Designing a nanobody against dihydrofolate reductase

Target, dihydrofolate reductase from Entomoplasmatales: MIKMIWAQTSDSVIGKDNALPWSIKEEMQHFRSTTLNQNVLMGGKTFESMNYKGLPNRVNYVLTRDPNKYNAYASENLIFVTDKKSIIGQFKNNQNKDIYIIGGSQVYDLFFDDCDEIIRTIIKGQFEGNVYIKNFNYNNFDKINIVEKEHFYVEYMSRRK

Starting nanobody, numbered sequentially along the chain: AVQLQASGGGFVQPGGSLRLSCAASGFTFSRYAMGWFRQAPGKEREFVSAITWTGSITYYADSVKGRFTISRDNSKNTVYLQMNSLRAEDTATYYCAAGGGFRYYYMEEEGYEYWGQGTQVTVSS

All structures and effects on binding are computed, and none has been tested experimentally.

1. Q: The binder's Tyr32 hydrogen-bonds to target Asn51, while its Tyr105 lies against target Phe31, Arg32 and Leu55 and hydrogen-bonds to Arg58. What follows from mutating tyrosine 32 to lysine and tyrosine 105 to arginine?

A: The modelled interface deteriorates sharply, leaving no reliable pose, so the starting design stays. Both aromatic rings are gone, and target Arg32 and Arg58 may repel the new arginine.

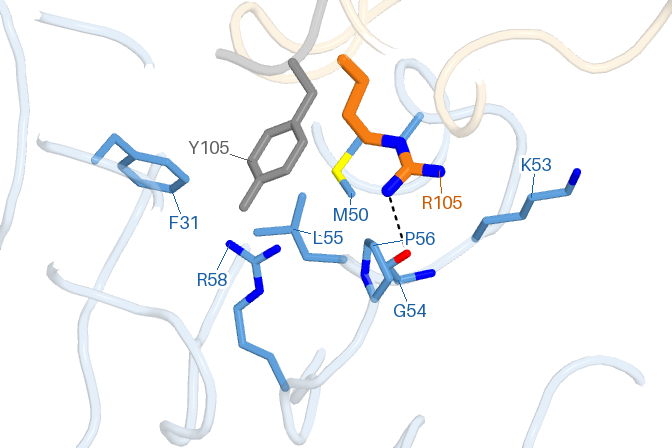
Tyrosine 105 to arginine near target Phe31, Leu55 and Arg58, with the old side chain gray, the new orange and target residues blue. Each close-up shows one of several predicted models, with close polar atoms joined by dashes; the text follows the consensus of the predictions, so the two can differ.

2. Q: Binder Arg31 grazes target Asn51, Tyr59 hydrogen-bonds to target Leu20's backbone, Phe102 sits among target Phe31, Met50 and Leu55, and Tyr106 touches target Ala19. What about arginine 31 to lysine, tyrosine 59 to glycine, phenylalanine 102 to methionine and tyrosine 106 to asparagine?

A: A large predicted loss follows, with the binder's placement uncertain. Removing three rings together probably sacrifices too much packing.

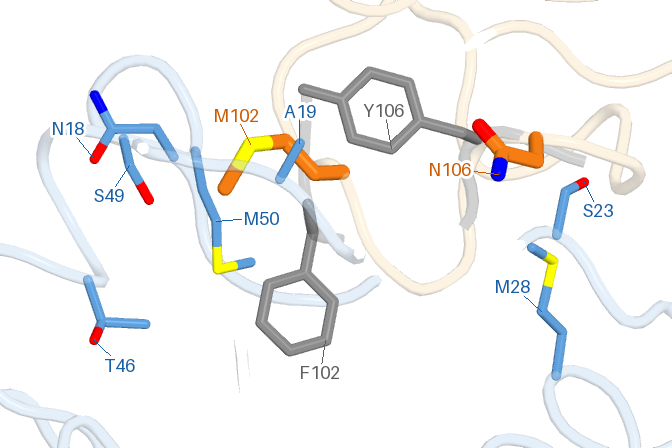
Phenylalanine 102 to methionine and tyrosine 106 to asparagine, near target Ala19 and Met50.

3. Q: Binder Tyr32 meets target Asn51, Met107 rests on target Lys25 and Met28, Glu108 brushes target Lys25, and Glu110 salt-bridges target Arg32 and Arg58. How do tyrosine 32 to phenylalanine, methionine 107 to glutamate, and glutamates 108 and 110 to glutamine fare?

A: They are predicted to impair binding severely. New contacts are unclear, but losing a hydroxyl, nonpolar packing and charge pairing could each contribute.

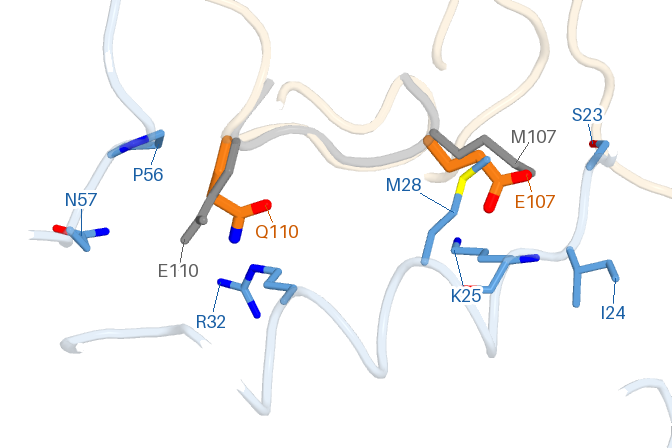
Methionine 107 to glutamate and glutamate 110 to glutamine, overlaid on the earlier pose near target Lys25, Met28 and Arg32.

4. Q: Besides its hydrogen bond, binder Tyr59 touches target Ser23 and Met28, while binder Glu113 salt-bridges target Lys53. What do tyrosine 59 to methionine and glutamate 113 to glutamine do?

A: This variant is expected to be a weaker binder, and its pose is unresolved. Methionine lacks the hydroxyl and glutamine the charge, so either could be responsible.

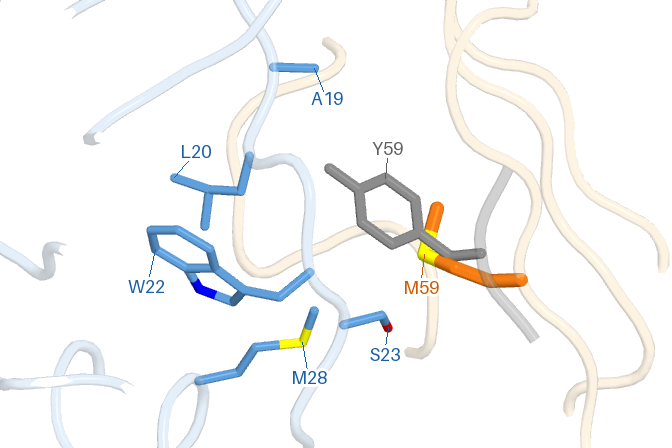
Tyrosine 59 to methionine, near target Leu20, Ser23 and Met28.

5. Q: With binder Tyr59 beside target Leu20 and binder Phe102 in a largely hydrophobic pocket, what comes of tyrosine 59 to proline and phenylalanine 102 to alanine?

A: The pair is predicted to destabilize the complex greatly, and no convincing arrangement emerges. Proline may distort the strand at the end of CDR2, while alanine probably reaches little of the pocket.

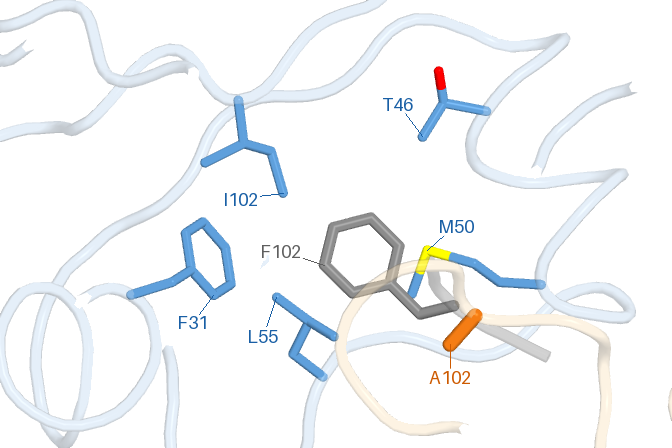
Phenylalanine 102 to alanine, near target Phe31, Met50 and Leu55.

6. Q: Binder Ile57 contacts target Lys16 and Ala19. Binder Arg103 runs along target Ala19 and Leu20 and hydrogen-bonds to target Ile102's backbone. What if we mutate isoleucine 57 to leucine and arginine 103 to asparagine?

A: The modelled interface deteriorates, without a dependable pose. Asparagine may be too short to replace arginine, although leucine's different branching could also matter.

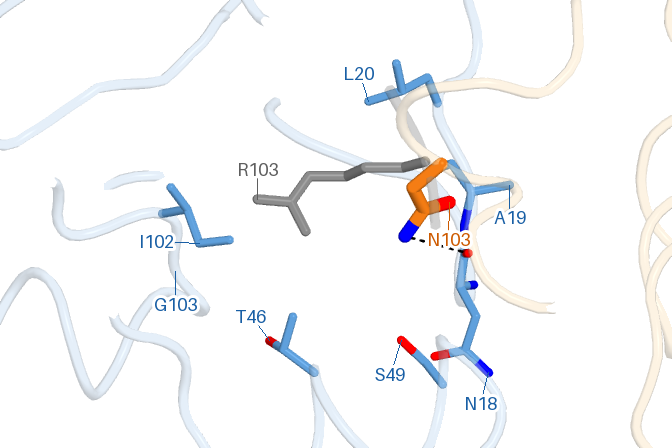
Arginine 103 to asparagine, near target Ala19, Leu20 and Ile102.

7. Q: Binder Gly101 skims target Asn18, and binder Tyr59 reaches target Leu20, Ser23 and Met28. How about tyrosine 59 to valine with glycine 101 to isoleucine?

A: The result is a predicted loss, with contacts undetermined. Valine cannot supply tyrosine's hydrogen bond, and isoleucine may restrict the CDR3 loop.

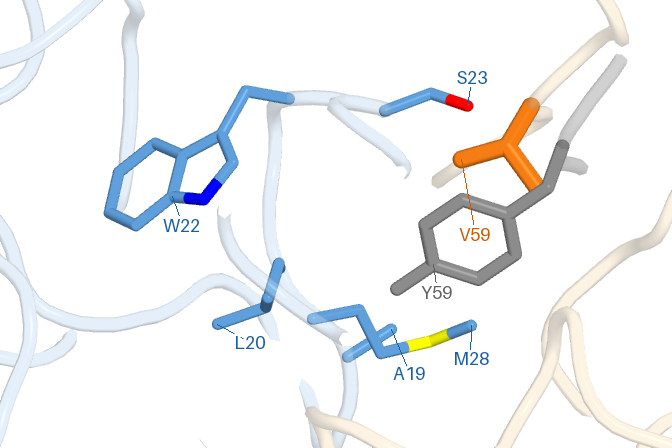
Tyrosine 59 to valine, near target Leu20, Ser23 and Met28.

8. Q: Binder Arg103 lies along target Ala19 and Leu20. Neighbouring Tyr104 hydrogen-bonds to target Ala7's backbone amid target Leu20, Glu27, Met28 and Phe31. What happens with arginine 103 to glutamate and tyrosine 104 to valine?

A: A much weaker binder is expected, with no settled placement. Reversing one charge and shrinking the adjacent side chain likely spoils the loop's fit in the pocket.

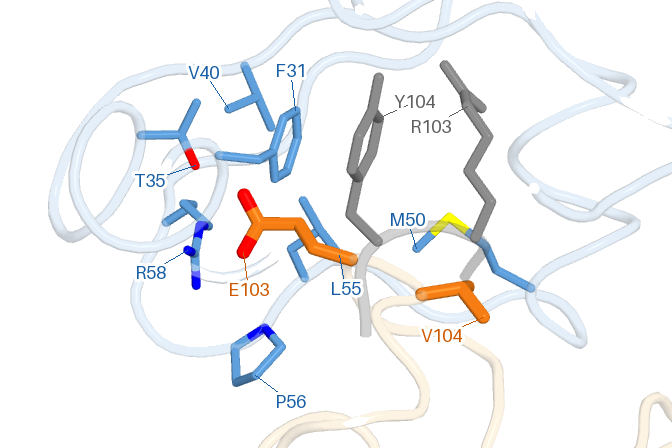
Arginine 103 to glutamate and tyrosine 104 to valine, overlaid on the earlier pose with target Phe31, Met50 and Leu55.

9. Q: Binder Ile57 touches target Lys16 and Ala19, while binder Glu108 only just reaches target Lys25, Gln29 and Arg32. What results from isoleucine 57 to glutamine and glutamate 108 to leucine?

A: Predicted binding is essentially unchanged, and neither mutation is kept. Gln57 retains target Ala19 and Leu108 settles against target Lys25, Met28 and Gln29. However, binder Tyr59 loses target Met28 and binder Tyr106 loses target Ala19, perhaps cancelling the added packing.

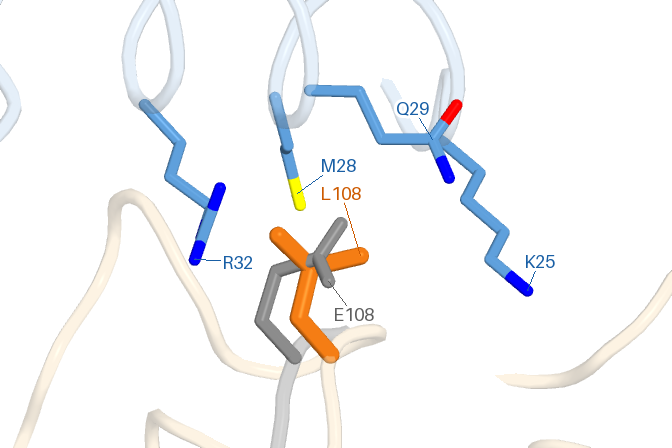
Glutamate 108 to leucine, near target Lys25, Met28 and Gln29.

10. Q: Binder Ser56 and Gly100 lightly touch target Asp17 and Met50 respectively, while binder Tyr105 and Tyr106 engage target Arg58 and Ala19. What about serine 56 to glutamate, with glycine 100, tyrosine 105 and tyrosine 106 all to arginine?

A: The predicted loss is large, and the pose indeterminate. Three added arginines plausibly clash with a site already rich in positive charge.

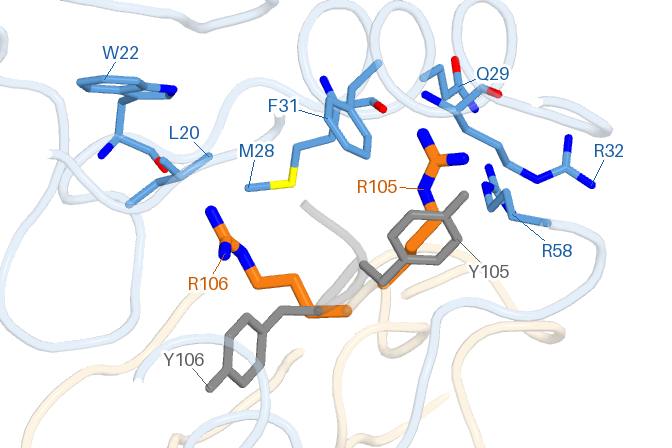
Tyrosines 105 and 106 to arginine, overlaid on the earlier pose near target Met28, Arg32 and Arg58.

11. Q: Binder Thr52 grazes target Ala19, and binder Tyr104 extends past target Phe31 to Ala7. How do threonine 52 to isoleucine and tyrosine 104 to tryptophan fare?

A: The modelled interface improves, making this the best design so far. The pose shifts: Ile52 rests on target Ala19, and binder Trp53 gains target Asn18, Ala19 and a hydrogen bond to Asp17's backbone. Trp104 merely brushes target Met28, and binder Phe102 loses target Phe31. The benefit may come from repositioning CDR2, though neither mutation is isolated.

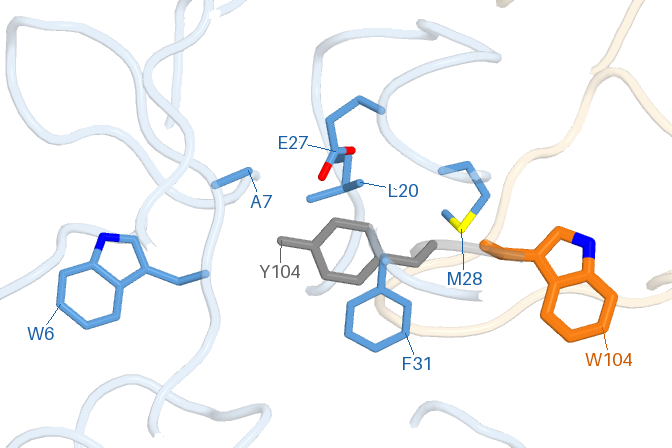
Tyrosine 104 to tryptophan, near target Ala7, Met28 and Phe31.

12. Q: Binder Phe102 now touches target Thr46, Arg103 salt-bridges target Glu27, Glu110 lacks a steady partner, and Glu113 pairs with target Lys53. What follows from phenylalanine 102 to isoleucine, arginine 103 to lysine, glutamate 110 to tryptophan and glutamate 113 to lysine?

A: Together they are predicted to impair binding greatly, giving no trustworthy pose. Repulsion between the new Lys113 and target Lys53 is one plausible cause.

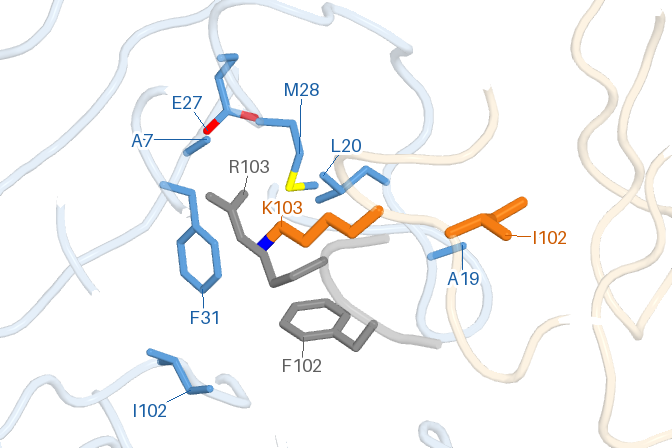
Phenylalanine 102 to isoleucine and arginine 103 to lysine, overlaid on the earlier pose near target Leu20, Glu27 and Phe31.

13. Q: Binder Trp53 covers target Asp17 to Ala19, Met107 skims target Ser23, and Glu108 and Glu113 pair with target Lys25 and Lys53. What about tryptophan 53 to arginine, methionine 107 to glutamate, glutamate 108 to aspartate and glutamate 113 to threonine?

A: The modelled interface deteriorates badly and its contacts become uncertain. Shortening one acid and removing the other may break both salt bridges.

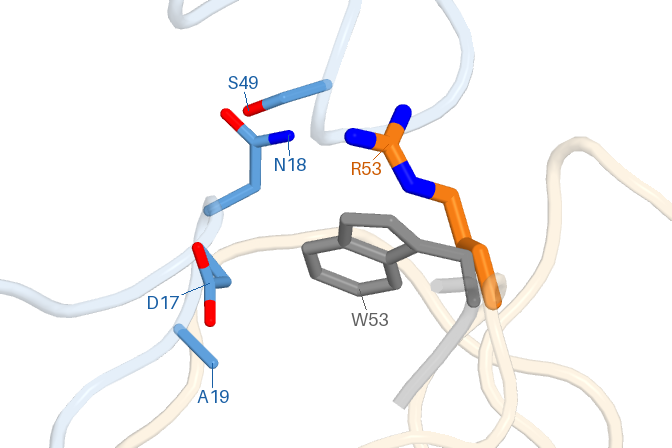
Tryptophan 53 to arginine, near target Asp17, Asn18 and Ala19.

14. Q: Binder Gly100 and Tyr106 graze target Asn51 and Ala19 respectively, Phe102 meets target Thr46, and Arg103 contacts target Leu20, Glu27 and Phe31. What comes of glycine 100 to serine, phenylalanine 102 to asparagine, arginine 103 to lysine and tyrosine 106 to isoleucine?

A: This round brings a predicted gain, and all four are kept. In another shifted pose, Ser100 and Asn102 touch target Met50, Lys103 lines target Ala19 and Leu20, and Ile106 meets target Met28. Binder Trp104 gains target Phe31, Leu55 and a backbone hydrogen bond with Arg32. Its burial may outweigh contacts lost by binder Tyr32 and Trp53.

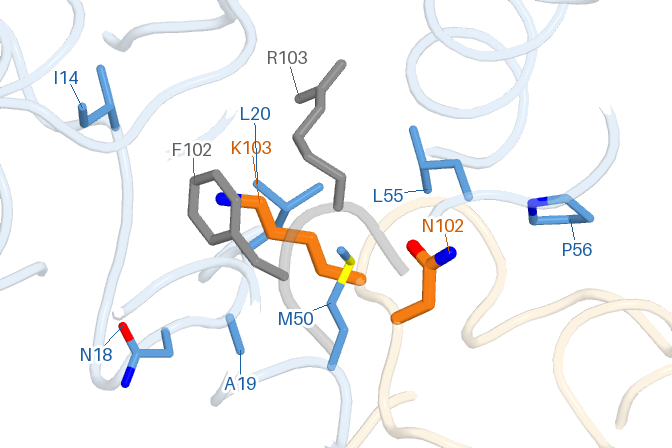
Arginine 103 to lysine and phenylalanine 102 to asparagine, near target Ala19, Leu20 and Met50.

15. Q: Binder Trp53 now has no consistent partner, and binder Ile57 touches target Lys16. What do tryptophan 53 to serine and isoleucine 57 to valine do?

A: They are predicted to stabilize the complex and are carried forward. Ser53 remains unengaged, Val57 reaches target Lys16 and Ala19, and binder Met107 gains target Ser23. Smaller side chains may let CDR2 sit closer.

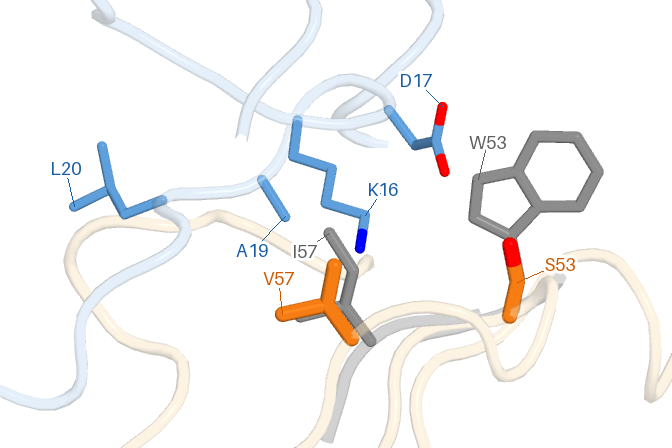
Isoleucine 57 to valine and tryptophan 53 to serine, with target Lys16 and Ala19.

16. Q: Binder Trp104 nestles among target Phe31, Met50, Leu55 and Ile102, while binder Glu113 salt-bridges target Lys53. How about tryptophan 104 to leucine and glutamate 113 to glutamine?

A: A far weaker binder is expected than the best design so far, with no clear pose. Leucine probably underfills the pocket, and glutamine cannot keep the salt bridge.

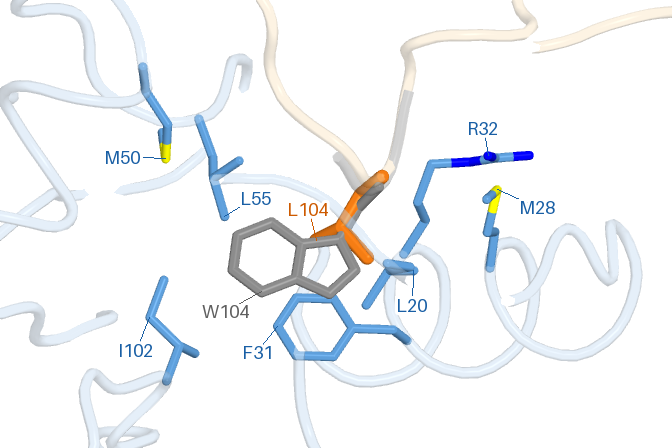
Tryptophan 104 to leucine, near target Phe31, Met50, Leu55 and Ile102.

The overall best design comes from round 15, with a large predicted gain over the start and a confidently modelled interface: AVQLQASGGGFVQPGGSLRLSCAASGFTFSRYAMGWFRQAPGKEREFVSAIISTGSVTYYADSVKGRFTISRDNSKNTVYLQMNSLRAEDTATYYCAAGSGNKWYIMEEEGYEYWGQGTQVTVSS

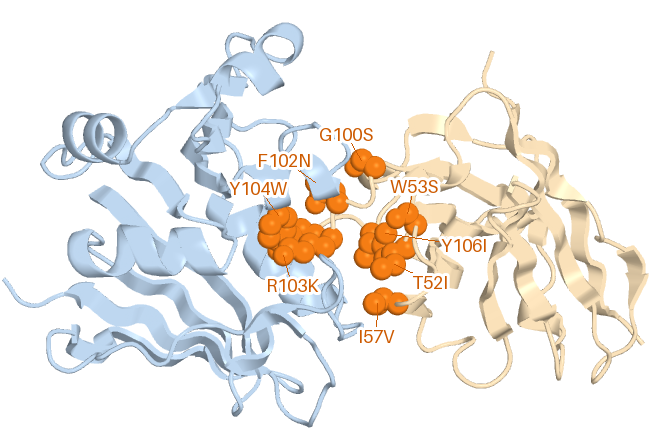
The final complex, with the target pale blue, the binder pale orange and side chains that differ from the start as orange spheres.

The predictions favor an interface led by the binder's CDR3. Trp104 fills the hydrophobic pocket around target Phe31 and Leu55, Tyr105 hydrogen-bonds to target Arg58, and a long, positive side chain at 103 lines target Ala19 and Leu20. Nonpolar residues at binder positions 106 and 107 cover target Met28, while glutamates at 108 and 113 pair with target Lys25, Arg32 and Lys53. In CDR2, aliphatic residues at 52 and 57 suit target Ala19, Ser56 hydrogen-bonds to target Asp17, and Tyr59 holds target Leu20's backbone.

Because mutations always come in groups here, these individual preferences are inferences. With that caution, the predictions argue against replacing binder Tyr59, placing arginine at 105 or glutamate at 107, giving up the aromatic ring at 104, or removing the charge at 103 or 113.